Interviewer: The target is a Kazal-like domain-containing protein from Bacteroidota: MKKISAVFILLSIITFSSCSKYKNDGCIDEKRIKENAPCNKMLLPVCGCNGKTYGNACVAENAGVLSWKEGKCN

The starting antibody Fv, with each chain numbered sequentially, is: VH: EVQLVESGGGLVQPKGSLKLSCAASGFTFKKYSMNWVRQAPGKGLEWVARILPYRNDYATYYADSVKDRFTISRDDSQSMLYLQMNNLKTEDTAMYYCVRSEPYILLFGVTTTLAYWGQGTLVTVSA VL: DIQMTQSTSSLSASLGDRVTISCRASQDISDYLNWYQQKPDGTVKVLIYYADNLHSGVPSRFSGSGSGTDYSLTISNLEQEDIATYFCQQSSGNYATFGGGTKLEIK

This is the structural model for those sequences.
């Protein structure tokens, strides 16, 4: 049941998300997005729950990312 | 496929009012910050106003030159951007462009540009 | 409240030249600086965003540099199609202030 639901959700997301830079795969909270807000430039990479690498946690936070791990994504 | 089409420009006398419209298509309008930018004849580009998307409660921002005289607004159900211009002055004579902000997520920042421009609508304020 | 100054309003150069256009902000804008090209027909395109990122489809002879309050656009190997007016624009925060523009002409 869950696997079938995930497949259908993915197909729908792909169809609708193809035009948006802020994809919401359950990782992005749009209300947390802060465009044009300065961050420090220390390179302390994090891997967001969306599989994207951010230069530090401040950038991930400003991109609306809900959780991340230290280090670059593989 | 992003299209922005301005309308509502024309000749108006000083202290008059005019409302500009911009019809948007080809994208999910409610998710983007929208702007008005103007250019007076023979002059440079001047950013006029911005309205943020619904996620930011439609917050608005204005250049000092138009603050308290101009009002930016949007109707997400019709994909329309508006600029209500009151107490017009001769220095408001310009081509007015509807402009969509484009976001970029970079290693050290989340930034935007003024990336998609309409063809403009001319406003002439003259006695 | 941020003011953007392009001290050179007009610049003449020859084909093949390297041209540098300067832009200064009234306060630190932390690389939140974009460059735009306006062609003679009035069309506007993004060239550079976030100080030094080349926008998609822009020739590599364009480059951006600078930090803090001082920024530059460099055009190497100037071509005829580069005749345009160039604007810097700060993007820090919720305002979008343009510089006064630099008109580039081929002599």

Designer: All structures and binding outcomes here are computed, and none is backed by experiment.

Interviewer: Take heavy R50M+T112L. Arg50 grazes target Asn36, while Thr112 packs against target Glu35 and Asn36 and hydrogen-bonds to the latter. How would affinity compare with the start?

Designer: Predicted affinity is far lower, with no reliable docking. Leucine lacks threonine's hydrogen-bonding hydroxyl, a plausible cause, but either replacement could be responsible.

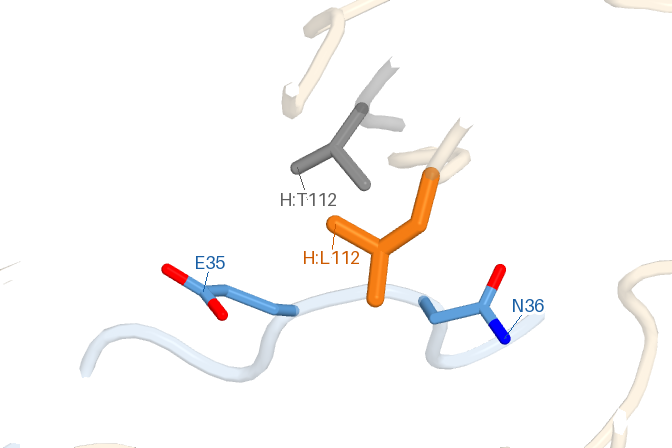
Heavy T112L beside target Glu35 and Asn36, with the old side chain gray, the new one orange and target residues blue. Here and below, any dashes link polar atoms that lie close in one sampled model; the description keeps to bonds found in a majority of the models.

Interviewer: Heavy Leu107 rests on target Gly55, and their backbones hydrogen-bond. How is binding affected by L107F?

Designer: Positively, in the prediction, making this the current lead. Phenylalanine keeps those contacts and reaches target Leu43 and Tyr54. Covering more hydrophobic surface may help in this setting.

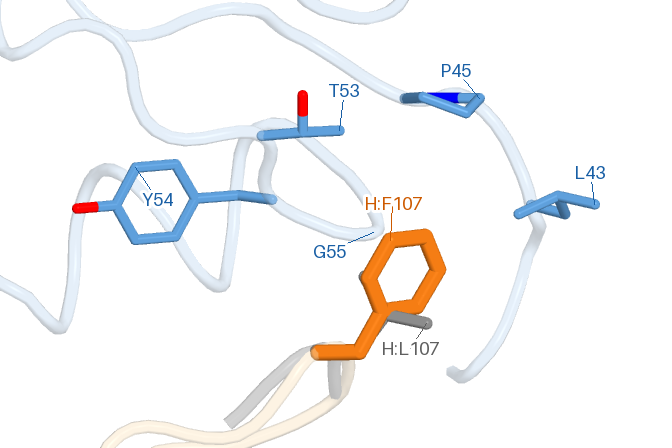
Heavy L107F with target Leu43, Tyr54 and Gly55.

Interviewer: Heavy Gly109 just brushes target Val59. Where does G109A stand against the current lead?

Designer: Ahead in predicted binding, so it carries forward. Alanine also only brushes Val59, so contacts don't explain the gain. Its methyl group may restrain the loop in a useful shape.

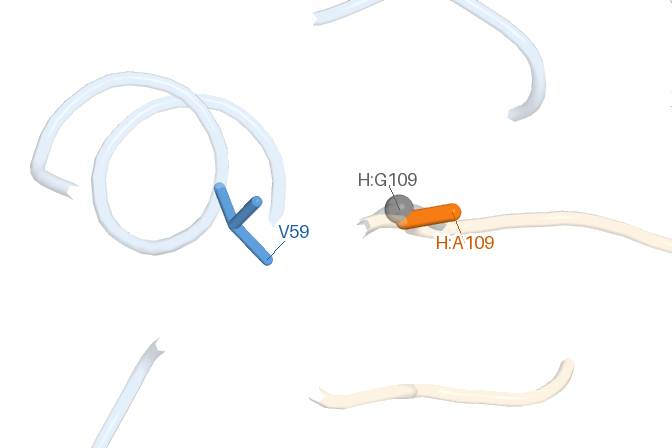
Heavy G109A near target Val59.

Interviewer: Next is heavy Y104L + light Y32K. Heavy Tyr104 skims target Lys21. Light Tyr32 packs against target Asn36 and Pro38 and hydrogen-bonds to the Ala37 backbone. Which way does binding move?

Designer: Sharply downward in the prediction, leaving no trustworthy binding arrangement. A flexible, charged lysine may be a poor substitute for a ring against proline, though the heavy replacement could also contribute.

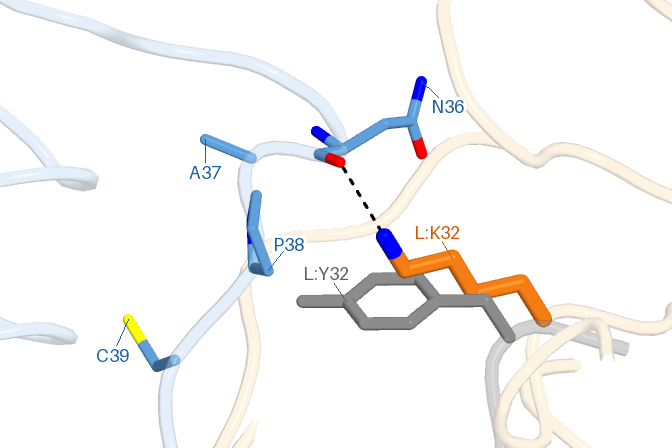
Light Y32K beside target Asn36, Ala37 and Pro38.

Interviewer: Heavy Arg55 lies against target Glu30 and Ile33 and forms a salt bridge with Glu35. What affinity would R55L have?

Designer: Lower than the current lead's, by prediction. Leucine touches target Tyr22, Glu30 and Lys31, but cannot form the salt bridge. Heavy Ser33 picks up a hydrogen bond to Glu35, while heavy Val110 loses its packing there, and heavy Ile105 trades target Tyr22 for Ala63. This acidic patch probably prefers a positive partner.

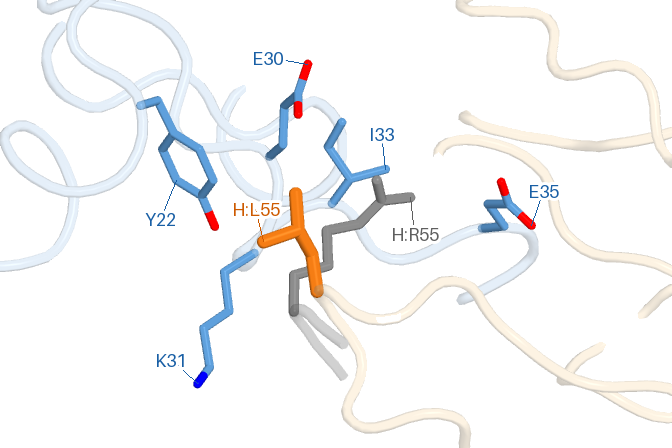
Heavy R55L among target Tyr22, Glu30, Lys31, Ile33 and Glu35.

Interviewer: Heavy Glu102 forms a salt bridge with target Lys21, and heavy Ala109 grazes target Val59. What does E102K+A109G do to binding?

Designer: It is predicted to hurt. Lys102 finds no lasting partner, Gly109 still grazes Val59, and heavy Ile105 shifts from target Tyr22 to Ala63. Like charges may repel at Lys21, but the mutant also undoes an earlier gain, so the blame can't be assigned.

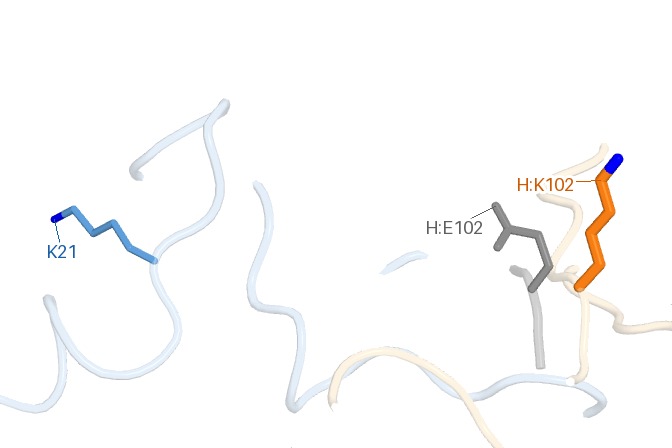
Heavy E102K near target Lys21.

Interviewer: Heavy Lys31 makes a salt bridge with target Glu30. Where does K31R place?

Designer: Level with the current lead in predicted binding, so lysine stays. Arginine keeps the bridge and adds packing on Glu30, while light Tyr50 loses touch with target Lys41. Either positive side chain seems to serve.

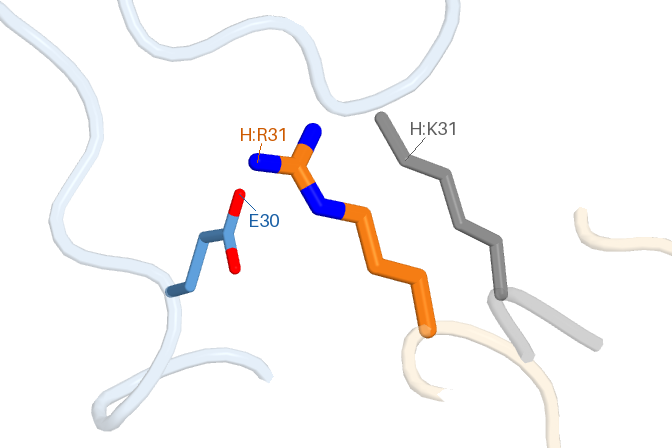
Heavy K31R facing target Glu30.

Interviewer: In heavy R50Y+F108L, the original Arg50 skims target Asn36, and Phe108 packs against target Lys41, Leu43 and Gly55. In which direction does binding go?

Designer: Predicted binding deteriorates greatly. Tyr50 merely brushes Glu35 and Asn36, and Leu108 retains only Gly55. Light Tyr50 also leaves Lys41, though heavy Ile105 reaches target Ala63. Leucine may be too small to span the patch, but replacing heavy Arg50 could matter too.

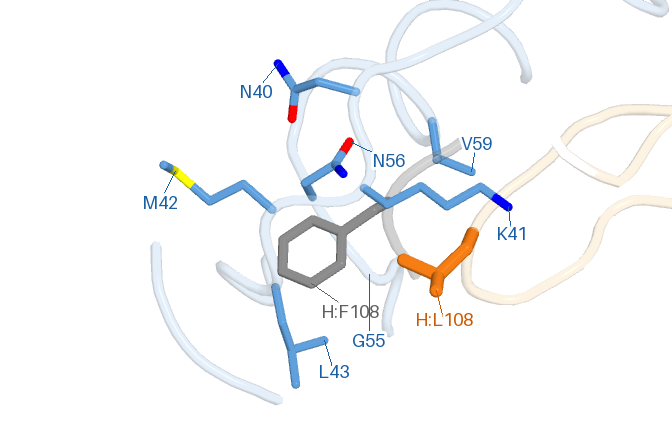
Heavy F108L with target Lys41, Leu43 and Gly55.

Interviewer: Imagine heavy N56K + light Y32F. Asn56 hydrogen-bonds to the backbone of target Ile33. Tyr32 sits on target Asn36 and Pro38, bonding to the Ala37 backbone. How does affinity compare?

Designer: It is predicted to be higher, and both replacements join the current lead. Lys56 bonds to the backbones of target Lys31 and Ile33. Phe32 gives up the hydrogen bond but packs across Asn36, Ala37 and Pro38. Light Ser30 now meets Pro38, the light Ser91 backbone bonds to Asn36, and heavy Ile105 packs on target Tyr54. Lysine's reach and a snugger ring are both plausible reasons, and neither can be credited alone.

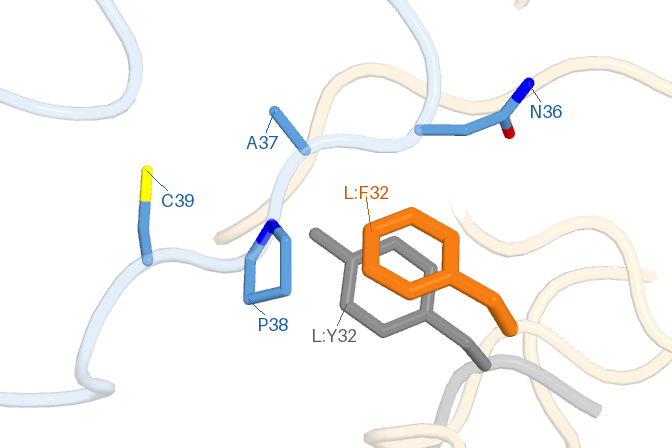
Light Y32F against target Asn36, Ala37 and Pro38.

Interviewer: Heavy Phe107 covers target Leu43, Tyr54 and Gly55, with a backbone bond to Gly55. How is binding affected by F107I?

Designer: Hardly at all, the prediction says, so phenylalanine stays. Isoleucine keeps only the backbone bond, while heavy Phe108 loses Gly55 and light Tyr50 loses target Lys41. That lost packing appears dispensable in the current lead.

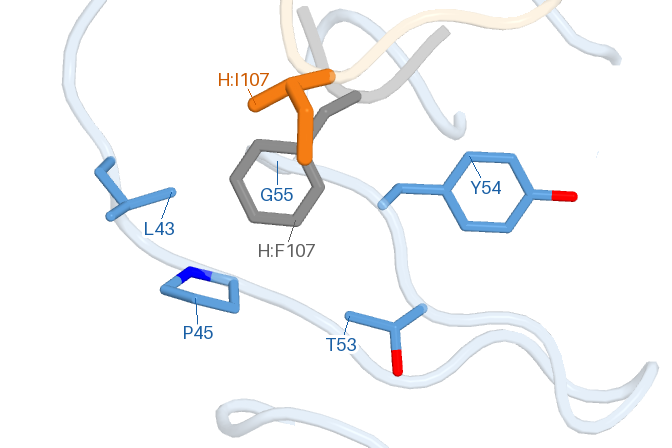
Heavy F107I near target Leu43, Tyr54 and Gly55.

Interviewer: Heavy Ala109 has only a glancing contact with target Val59. Where does A109G stand on its own?

Designer: Behind the current lead in predicted binding. Glycine still brushes Val59, and light Ser91 even gains a hydrogen bond to target Asn36. The contacts offer no explanation, but a looser loop would fit both this loss and alanine's earlier gain.

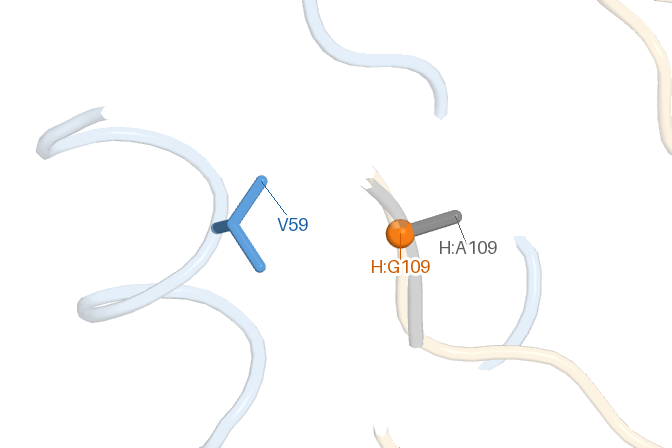
Heavy A109G near target Val59.

Interviewer: Return to heavy Phe107, on target Leu43, Tyr54 and Gly55. Which way does F107L move binding?

Designer: Neither way, by prediction, so the current lead holds. Leucine keeps its packing and backbone bond at Gly55, and heavy Thr28 gains a bond to the backbone of target Ser18. Phenylalanine's earlier advantage doesn't recur, perhaps because the intervening replacements make the ring less necessary.

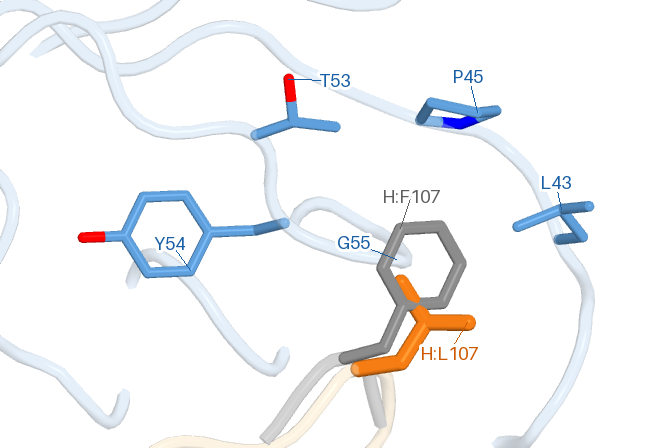
Heavy F107L near target Leu43, Tyr54 and Gly55.

Interviewer: What affinity would heavy F107Y give, replacing that same ring on target Leu43, Tyr54 and Gly55?

Designer: Comparable predicted affinity, and it isn't adopted. Tyrosine keeps phenylalanine's contacts and adds target Thr53. Every residue tried here preserves the backbone bond to Gly55, which may matter more than side-chain reach.

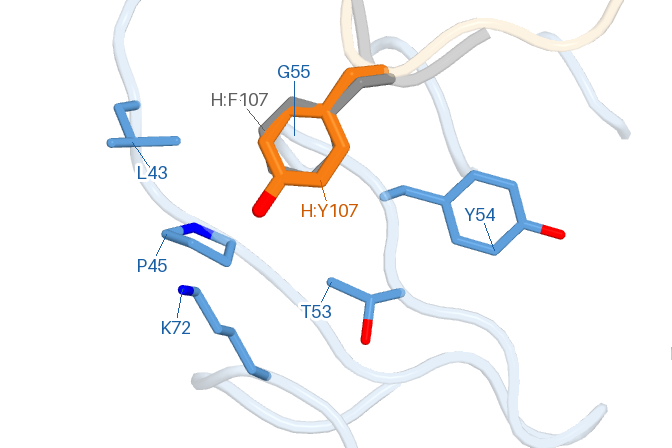
Heavy F107Y with target Leu43, Thr53, Tyr54 and Gly55.

Interviewer: Light Ser91 hydrogen-bonds through its backbone to target Asn36. What is the effect of S91G?

Designer: Predicted binding barely changes, and serine stays. Glycine makes the same bond, which needs no side chain.

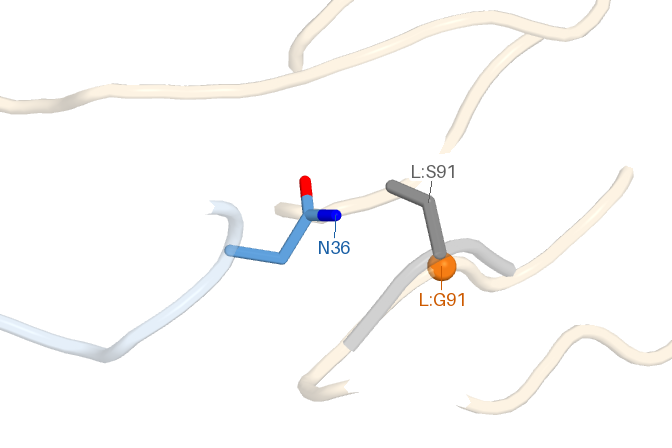
Light S91G beside target Asn36.

Interviewer: Heavy Tyr32 hydrogen-bonds to the backbone of target Cys19. Where does heavy Y32F stand?

Designer: Level in predicted binding, so tyrosine remains. Without the hydroxyl, phenylalanine has no persistent target contact, suggesting that this bond contributes little.

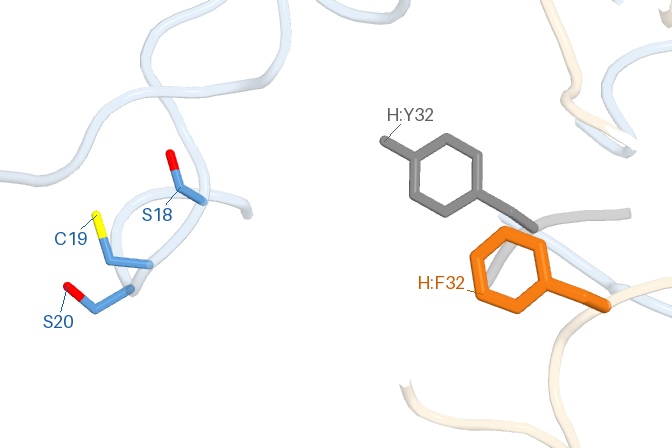
Heavy Y32F near target Ser18, Cys19 and Ser20.

Interviewer: Which design is best overall?

Designer: The one carrying heavy N56K+L107F+G109A and light Y32F. Its modelled interface is confident, and it is predicted to bind far better than the start.

Its sequence is: VH: EVQLVESGGGLVQPKGSLKLSCAASGFTFKKYSMNWVRQAPGKGLEWVARILPYRKDYATYYADSVKDRFTISRDDSQSMLYLQMNNLKTEDTAMYYCVRSEPYILFFAVTTTLAYWGQGTLVTVSA VL: DIQMTQSTSSLSASLGDRVTISCRASQDISDFLNWYQQKPDGTVKVLIYYADNLHSGVPSRFSGSGSGTDYSLTISNLEQEDIATYFCQQSSGNYATFGGGTKLEIK

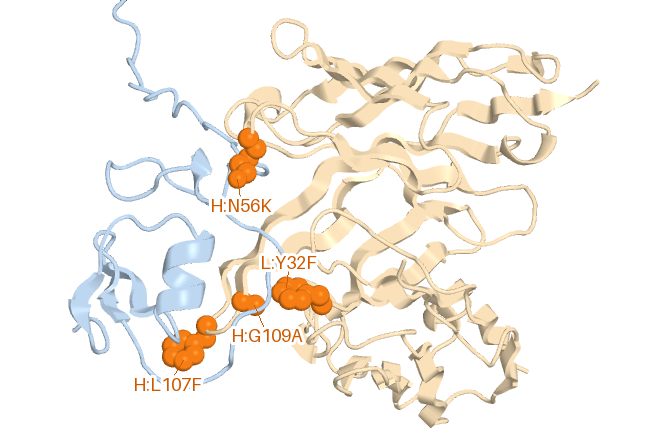
The final complex, with the target pale blue, the binder pale orange and side chains that differ from the start as orange spheres.

Interviewer: What does this target want from a binder?

Designer: The predictions favor a hydrogen-bond network around target Asn36, supplied by heavy Val110, Thr111 and Thr112 and the light 91 and 93 backbones. Beside it, they favor hydrophobic cover: an aromatic ring at light 32 over target Pro38, heavy Phe108 across target Lys41 and Leu43, and heavy Ile105 against target Tyr22 and Tyr54. Heavy 107 accepts several bulky side chains while its backbone holds target Gly55, and heavy 109 prefers alanine to glycine.

They also favor matched charges: positive residues at heavy 31 and 55 near target Glu30, and acidic heavy Glu102 and light Asp31 opposite target Lys21 and Lys41. Lysine at heavy 56 suits the nearby target backbone, though its separate contribution is unknown.

Avoid leucine at heavy 55 and glycine at heavy 109, each predicted to weaken binding alone. Be wary of replacing heavy Arg50, Tyr104 or Thr112, shrinking heavy Phe108, or putting lysine at heavy 102 or light 32, although those predicted losses all come from paired replacements.